# Mutating a nanobody against a BolA family regulator

The target is a BolA family transcriptional regulator from Alphaproteobacteria.

Target sequence: MYYNAKYILLQNIIHIMITLLAIETALRALNPTVLKVEDHSYKHANHYKGGDIGVTHIKISIRSDNFSTLTKIQIHQKIYQTLGDILKKGLHAIQIDVL

Starting nanobody, numbered sequentially rather than by an antibody scheme: QVQLVESGGGLVQAGGSLRLSCAASGSTSSIDNYGWYRQAPGKQRDFLAVILRDGDAGYADSVKGRFTISRDNAKNTAYLQMNSLKVEDTAVYYCAANLRRSAARLYWGQGTQVTVSS

A model of the two together, with the target as the first chain:
């Protein structure tokens, strides 16, 4: 199969946008009043071996009434649980900012 | 901050055409790519199309050949031309955008309903 640089770039962007959608969709299960998901992968591209492409580093900023009785550790655990299998798709790091 | 507002949805007969618009406001000079997505009742939100700053576009297989994404950077607006509409195209259609380099984030519109009747 023949590839050119534009086709590969376009496929990477499609993958990134689909991955960010999947993350946001999963986190909506926590009924957030504020949800921001930021792709920070570009800040860390030089720090990894191999061909990791797509979304590898994210920052989640989230506020939910569902957190009012939870500790910060419990909130982090709930977020990791909610993301589930998405974590296996190349995410190396998640920064969580509970608002 | 960027805000996205979709318009142009409505009721259309199968085989018909509809053009959606996505008007961006706020820090629009930072917008890199626009995307169109849809969500049918009881289903997950699905990717349809993306357009890059230079006008290159990509499409999901389900809409390739029927839908065309375009953008007008002077108007900070993206478009989705939908031709040969089918009943299964009935959904809420969402515009999305990401910003250049500094901190990628998806911005979403509120959606516009498209209903295709047989």
């Amino acid at each position: 199969m023949y590839y050119n640089a534009k086709y590969i770039l376009l496929q990477n962007i499609i993958h990134i946008m689909i991955t960010l959608l999947a993350i946001e969709t999963a986190l909506r299960a926590l009924n957030p009043t504020v949800l921001k998901v930021e792709d920070h992968s570009y800040k860390h591209a030089n720090h990894y071996k191999g061909g990791d492409i797509g979304v590898t580093h994210i920052k989640i900023s989230i506020r939910s009434d569902n957190f009012s009785t939870l500790t910060k550790i419990q909130i982090h655990q709930k977020i990791y649980q909610t993301l589930g299998d998405i974590l296996k798709k190349g995410l190396h790091a998640i920064q969580i900012d509970v608002l | 901050q960027v805000q996205l507002v979709e318009s142009g949805g409505g009721l259309v007969q199968a085989g018909g055409s509809l053009r959606l618009s996505c008007a961006a406001s706020g820090s629009t000079s930072s917008i890199d790519n626009y995307g169109w997505y849809r969500q049918a009742p009881g289903k997950q939100r699905d990717f349809l199309a993306v357009i890059l700053r230079d006008g290159d576009a990509g499409y999901a297989d389900s809409v390739k050949g029927r839908f065309t994404i375009s953008r007008d950077n002077a108007k900070n607006t993206a478009y989705l031309q939908m031709n040969s509409l089918k009943v299964e195209d009935t959904a809420v259609y969402y515009c999305a955008a990401n910003l250049r380099r500094s901190a990628a984030r998806l911005y979403w519109g509120q959606g516009t309903q498209v209903t295709v009747s047989s």

All structures and mutation effects here come from computational prediction, not from measurement.

## Trial 1: Leucine in place of Asn98

The binder's Asn98, in the CDR3 loop, has no lasting contact with the target. What happens with leucine in its place?

The result is a far better predicted binder and becomes the best design so far. Leu98 grazes the target's Ile16, Met17 and Leu20, nonpolar residues that probably suit a hydrocarbon neighbor better than a polar amide.

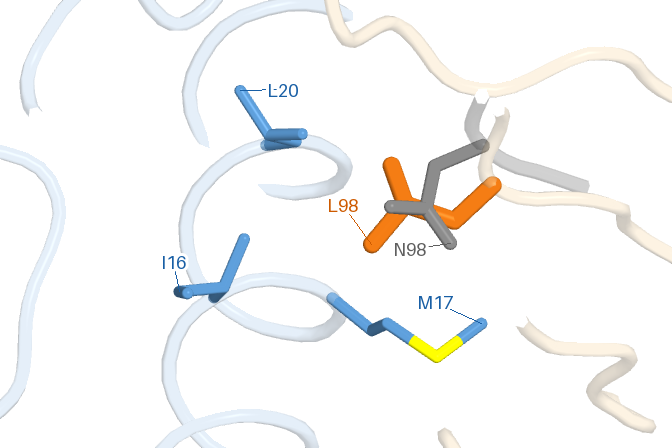
Leucine (orange) in place of the binder's Asn98 (gray), with target Ile16, Met17 and Leu20 (blue). Here and below, any dashes link polar atoms that lie close in one sampled model; some don't hold up in repeat predictions, and the text doesn't count them.

## Trial 2: Glycine in place of Ala103

Further along CDR3, Ala103 brushes the target's Glu38 and Asp39. Does glycine, which lacks its methyl group, make a difference?

Predicted binding is about the same, so alanine stays. Gly103 makes a backbone hydrogen bond to target Tyr42, apparently for little net benefit.

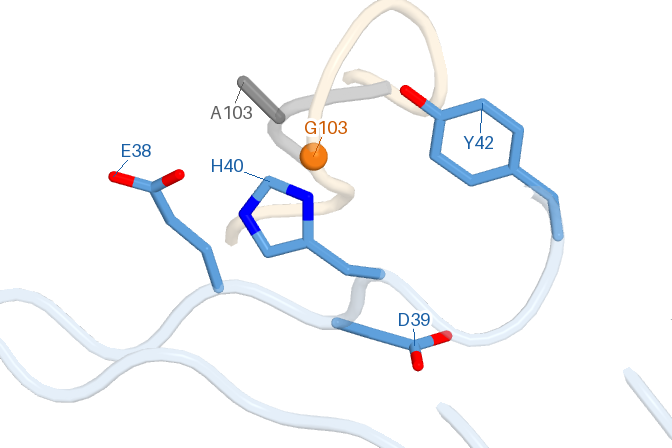
Glycine in place of Ala103, with target Glu38, Asp39, His40 and Tyr42.

## Trial 3: Methionine in place of Leu52

Leu52 in CDR2 rests against the target's Leu10 and Ile13. How does the longer, flexible methionine compare?

It is an equivalent predicted binder and is not kept. Met52 holds both contacts and reaches target Leu9, suggesting that one pliable nonpolar chain can stand in for another.

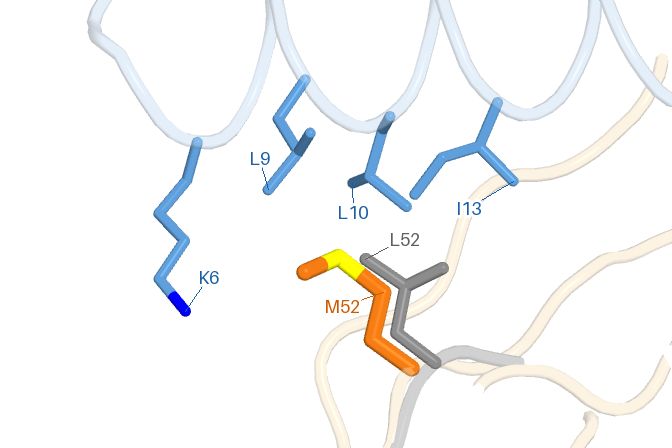
Methionine in place of Leu52, with target Lys6, Leu9, Leu10 and Ile13.

## Trial 4: Aspartate in place of Asn33

In CDR1, Asn33 lies against target Ile13. What does aspartate, similar in shape but negatively charged, do here?

It is predicted to boost binding and is carried forward with Leu98. Asp33 only skims Ile13, but the binder's Leu98, Arg100 and Ala103 now pack against target Ile16, Ile13 and Glu38, respectively. Binder Arg105 also no longer sits near the like-charged target Lys36. The benefit may therefore be indirect, through a better seated CDR3.

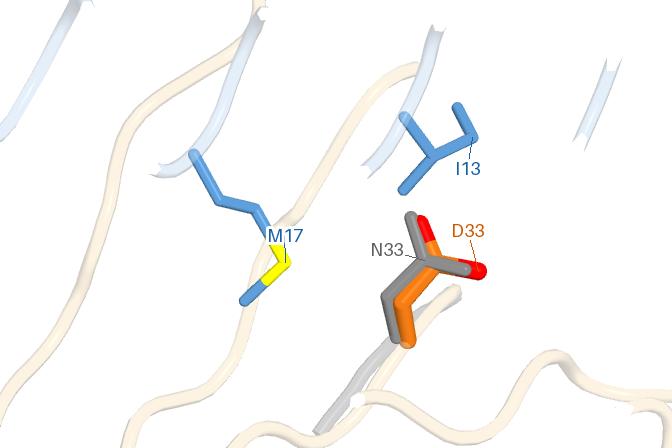
Aspartate in place of Asn33, with target Ile13 and Met17.

## Trial 5: Tyrosine in place of Leu52

The binder's Leu52 now contacts target Leu9 and Leu10. What if tyrosine puts a ring and a hydroxyl there?

This is a far poorer predicted binder, and leucine stays. Tyr52 packs against target Leu9, Leu10 and Ile13 and hydrogen bonds to the backbone of both leucines, while binder Arg105 is back near target Lys36. Despite its added contacts, the rigid ring may disturb how the binder sits.

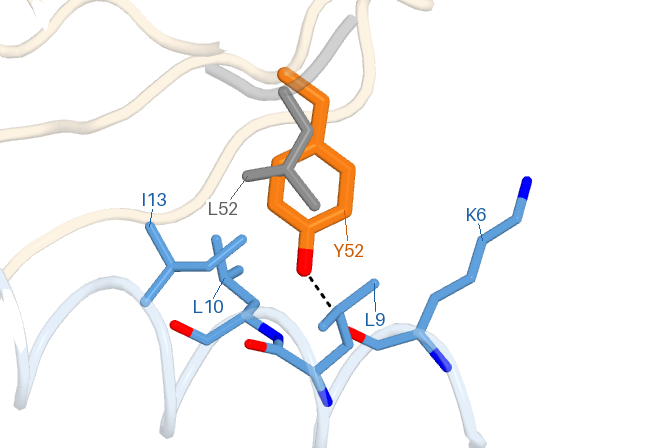
Tyrosine in place of Leu52, with target Lys6, Leu9, Leu10 and Ile13.

## Trial 6: Proline in place of Asp33

The binder's Asp33 touches target Ile13 only lightly. How does proline fare in its place?

It is predicted to diminish binding sharply and is dropped. Pro33 packs against target Ile13 and Met17, but binder Tyr37 loses its hydrogen bond to the Met17 backbone. The binder's Val50 and Leu52 also lose their packing with target Met17 and Leu9, respectively. Proline's constrained backbone plausibly shifts the surrounding surface.

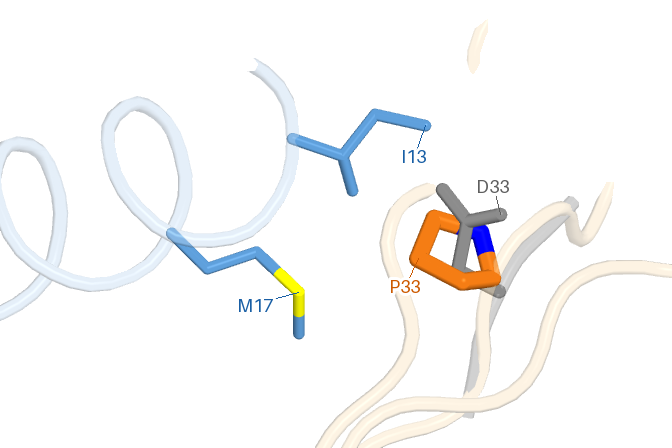
Proline in place of Asp33, with target Ile13 and Met17.

## Trial 7: Phenylalanine in place of Leu52

What about phenylalanine, a ring with no hydroxyl, where the binder's Leu52 meets target Leu9 and Leu10?

The variant is a poorer predicted binder than the best design so far and is set aside. Phe52 adds contact with target Ile13, but binder Leu98 loses its packing with target Ile16, and binder Arg105 nears target Lys36. Since methionine is tolerated and both rings are costly, rigid bulk seems the likely problem.

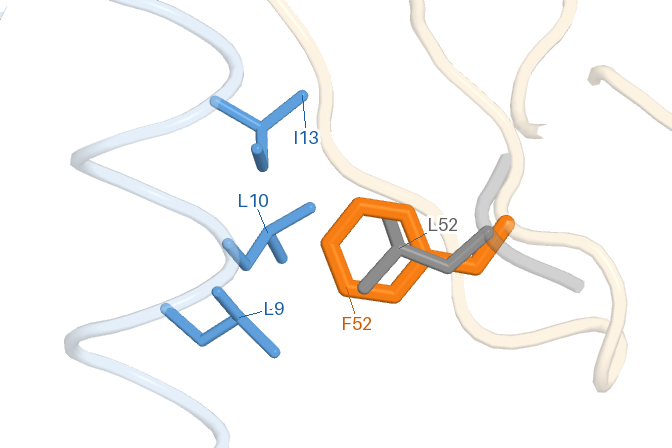
Phenylalanine in place of Leu52, with target Leu9, Leu10 and Ile13.

## Trial 8: Serine in place of Ala103

The binder's Ala103 now leans on target Glu38 and His40. Does serine's added hydroxyl matter?

Predicted binding hardly moves, and alanine remains. Ser103 finds no stable partner, and binder Arg105 approaches target Lys36. Alanine's packing thus appears to contribute little.

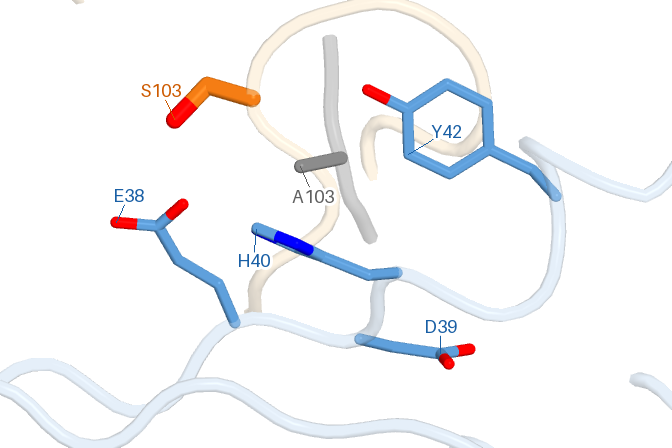
Serine in place of Ala103, with target Glu38, Asp39, His40 and Tyr42.

## Trial 9: Glycine in place of Leu98

The binder's Leu98 sits against target Ile16. What follows when glycine removes that side chain?

The mutation is predicted to diminish binding greatly, so leucine is retained. The variant cannot be placed reliably on the target, leaving no contacts to interpret. Still, leucine outdoes both asparagine and glycine, which points to a need for nonpolar bulk.

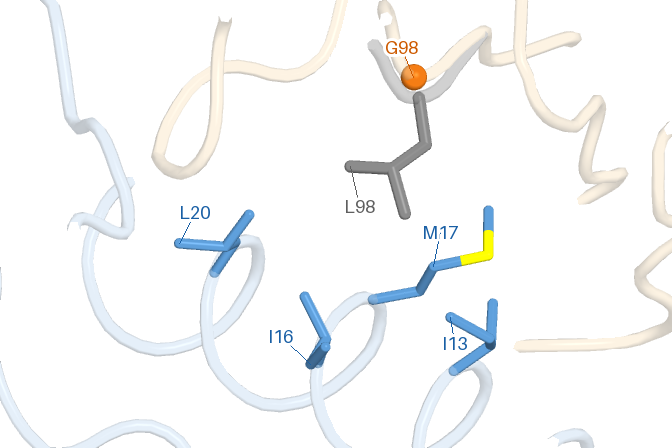
Glycine in place of Leu98, overlaid on the earlier design's pose, with target Ile13, Ile16, Met17 and Leu20.

## Trial 10: Glutamine in place of Gly35

Gly35 in CDR1 just reaches target Met17. What comes of putting a long, polar glutamine there?

A far poorer predicted binder results, and it is discarded. No dependable binding arrangement emerges, so the cause is uncertain, but glycine may leave room that Met17 needs.

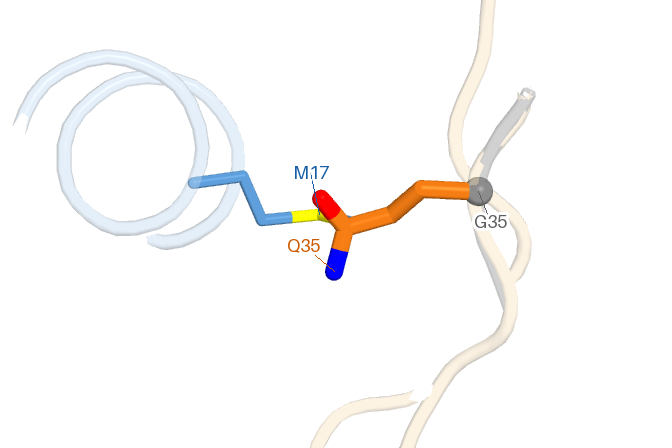
Glutamine in place of Gly35, overlaid on the earlier design's pose, with target Met17.

## Trial 11: Tryptophan in place of Val50

Val50 in CDR2 nestles against target Ile14 and Met17. How does tryptophan's broad nonpolar surface compare?

It is predicted to diminish binding severely, and valine stays. The model settles on no trustworthy complex. Perhaps the large ring cannot fit where compact valine meets the target helix.

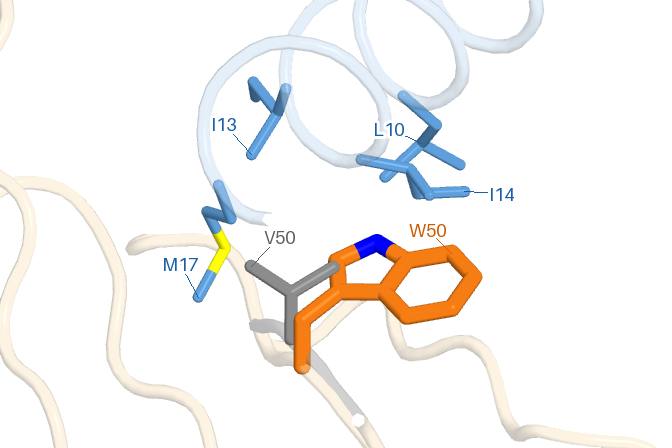
Tryptophan in place of Val50, with target Leu10, Ile13, Ile14 and Met17.

## Trial 12: Tyrosine in place of Asp33

What does tyrosine do in place of the binder's Asp33, with its glancing contact to target Ile13?

It makes a poorer predicted binder and is not adopted. Tyr33 packs against Ile13, but the binder's Leu52, Leu98 and Arg100 lose their packing with target Leu9, Ile16 and Ile13, respectively, and binder Arg105 nears target Lys36. Asparagine, proline and tyrosine all press closer to Ile13 than aspartate does, possibly at their neighbors' expense.

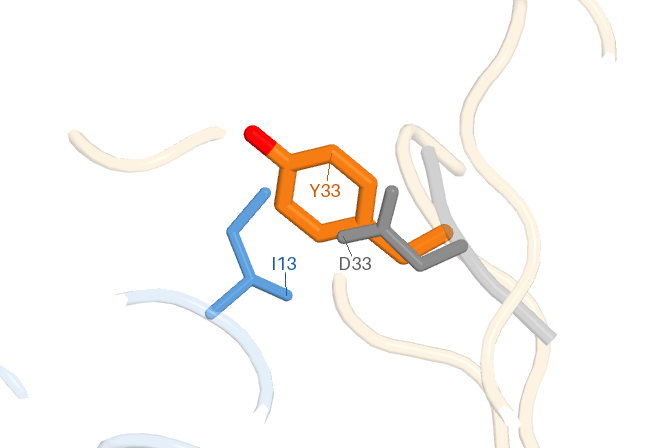
Tyrosine in place of Asp33, with target Ile13.

## Trial 13: Glycine in place of Ala103, with Asp33 present

The binder now carries Asp33, and its Ala103 rests on target Glu38 and His40. What does glycine do in this setting?

This time it is predicted to boost binding, and it joins Leu98 and Asp33 in the best design so far. Gly103 only brushes target Asp39 and His40, while the binder's framework residue Phe47 gains packing with target Met17. The gain comes even though binder Arg45 and Arg105 approach the like-charged target Arg28 and Lys36. Glycine may let the loop relax, a benefit that, given trial 2, seems to depend on Asp33.

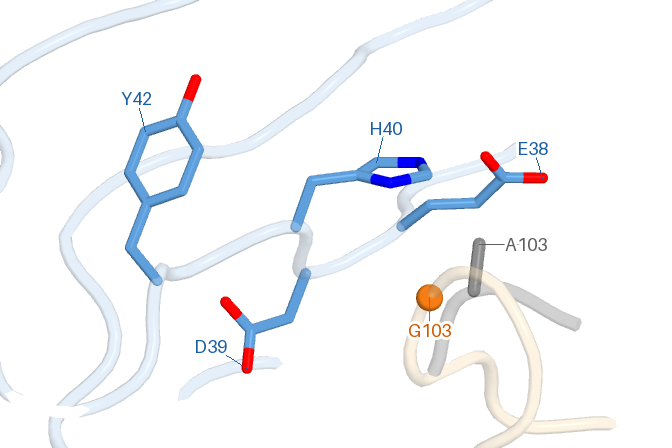
Glycine in place of Ala103, with target Glu38, Asp39, His40 and Tyr42.

## Trial 14: Glycine in place of Ser102

Next door in CDR3, Ser102 makes a backbone hydrogen bond to target His40. What does a second glycine bring?

Predicted binding is essentially unchanged, so serine stays. Gly102 lightly touches target Glu38, His40 and Lys43, and binder Leu98 loses packing with target Met17. The hydrogen bond seems dispensable.

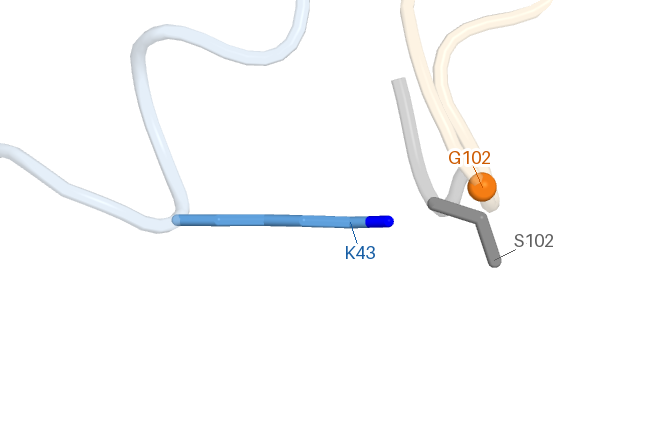
Glycine in place of Ser102, with target Lys43.

## Trial 15: Threonine in place of Asp54

Asp54 in CDR2 forms a salt bridge with target Lys6. What happens with uncharged threonine instead?

The variant is a comparable predicted binder and is not carried forward. Thr54 has no persistent target contact, while binder Leu52 gains packing with target Ile13. Either that compensates, or the salt bridge is worth little, as is common where water competes for the charges.

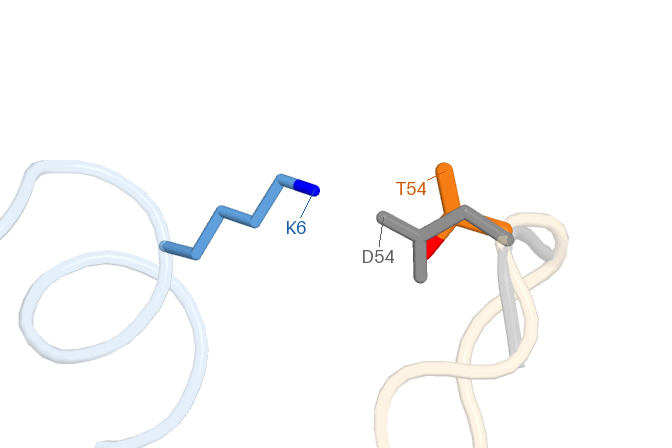
Threonine in place of Asp54, with target Lys6.

## Trial 16: Tyrosine in place of Gly35

The binder's Gly35 makes only faint contact with target Met17. How does an aromatic tyrosine fare beside that methionine?

It is a much poorer predicted binder, with no reliable placement on the target, so glycine remains. Glutamine and tyrosine differ chemically yet are both very costly, suggesting a lack of space.

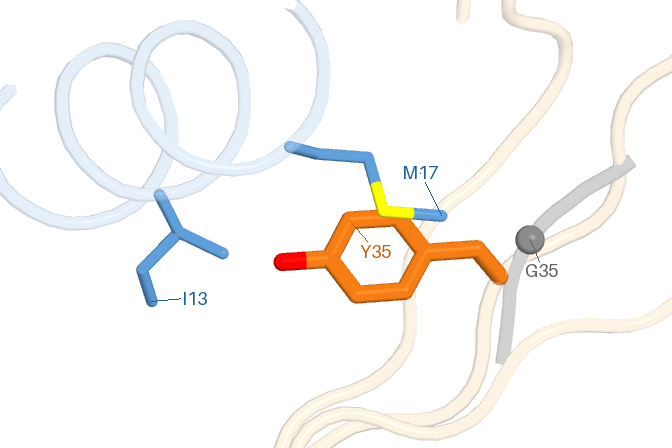
Tyrosine in place of Gly35, with target Ile13 and Met17.

## Trial 17: Threonine in place of Arg105

Arg105 in CDR3 lies along target Lys36 and Glu38, its positive charge near the lysine's. Does a short, neutral threonine change things?

Predicted binding stays roughly level, and arginine is kept. Thr105 still packs against Lys36 but gives up Glu38. Relief from repulsion may offset that loss, or neither may matter much.

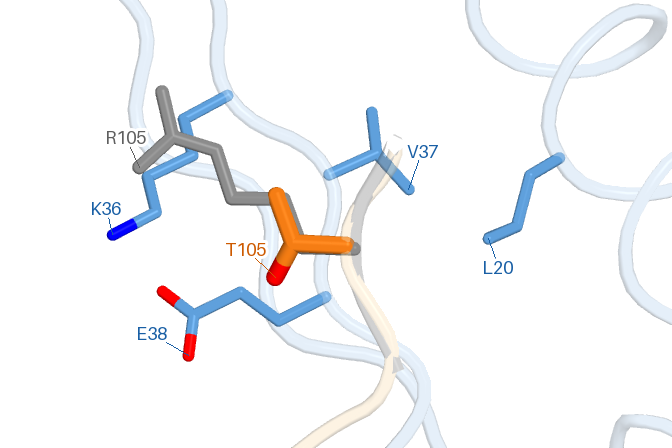
Threonine in place of Arg105, with target Leu20, Lys36, Val37 and Glu38.

## Trial 18: Glutamine in place of Gly103

The binder's Gly103 skims target Asp39 and His40. What is the effect of glutamine's longer reach?

The mutation is predicted to diminish binding and is dropped. Gln103 merely grazes target Glu38. Binder Asp33 gains packing with target Ile13, and binder Ala104 with target Asp39 and Tyr42, but the binder's Phe47 and Leu98 both lose theirs with target Met17. Without glycine's freedom, the loop may trade central contacts for less useful ones.

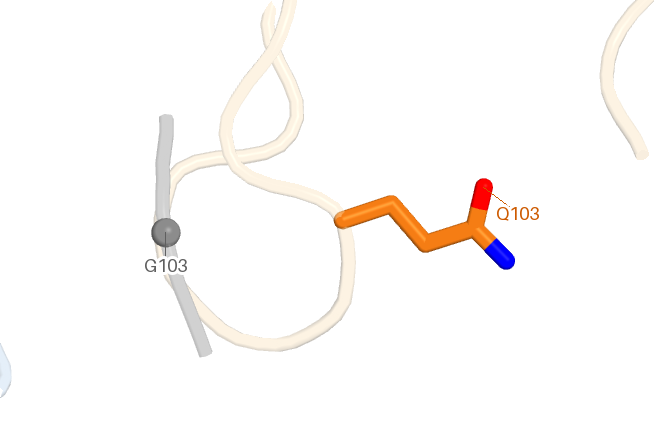
Glutamine in place of Gly103, with the old binder overlaid on the new pose and no target residue close enough to draw.

## Trial 19: Proline in place of Ala104

Ala104 in CDR3 shares a backbone-to-backbone hydrogen bond with target Asp39. What if proline stiffens the loop here?

This gives a far poorer predicted binder, and alanine stays. Pro104 keeps the hydrogen bond and packs against Asp39, and binder Asp33 gains packing with target Ile13. Yet the binder's Phe47 and Leu98 again lose their hold on target Met17, suggesting that a rigid loop compromises the fit at the helix.

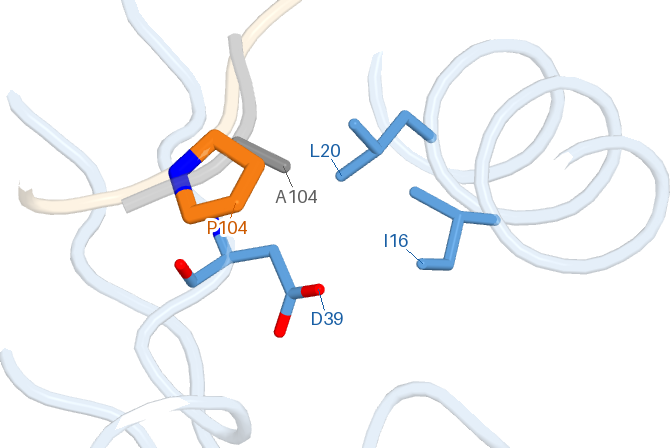
Proline in place of Ala104, with target Ile16, Leu20 and Asp39.

## What this target wants from a binder

The best design overall comes from trial 13, with aspartate in place of Asn33, leucine in place of Asn98 and glycine in place of Ala103. It is a far better predicted binder than the starting nanobody, though its modelled interface is only moderately confident.

Final sequence: QVQLVESGGGLVQAGGSLRLSCAASGSTSSIDDYGWYRQAPGKQRDFLAVILRDGDAGYADSVKGRFTISRDNAKNTAYLQMNSLKVEDTAVYYCAALLRRSGARLYWGQGTQVTVSS

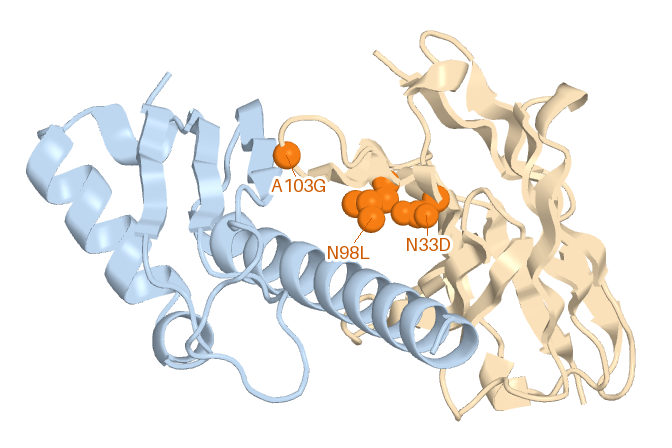
The final complex, with the target pale blue, the binder pale orange and the side chains that differ from the start as orange spheres.

The predictions favor nonpolar cover for the target's helical surface from Leu9 to Leu21, especially Met17. The binder's Tyr37, Phe47, Val50, Leu98 and Leu106 surround that methionine. Binder Leu52 meets target Leu9 and Leu10, binder Arg100 covers target Ile13, and binder Trp108 packs against target Leu21 and hydrogen bonds to target Glu24. Of these binder positions, only 50, 52 and 98 are tested by mutation.

On the binder, the favored side chains are leucine at 98, compact valine at 50, leucine or methionine at 52, aspartate at 33 and glycine at 35. Once Asp33 is present, flexible glycine is preferred at 103, beside an Ala104 whose backbone pairs with target Asp39. The charges at binder positions 54 and 105 and the serine at 102 each appear optional.

The predictions disfavor aromatic rings at binder positions 33, 50 and 52, bulk at 35, glutamine at 103, glycine at 98, and proline at 33 or 104. Extra contacts at the mutated residue are a poor guide by themselves, since the fit of the whole interface appears to count for more.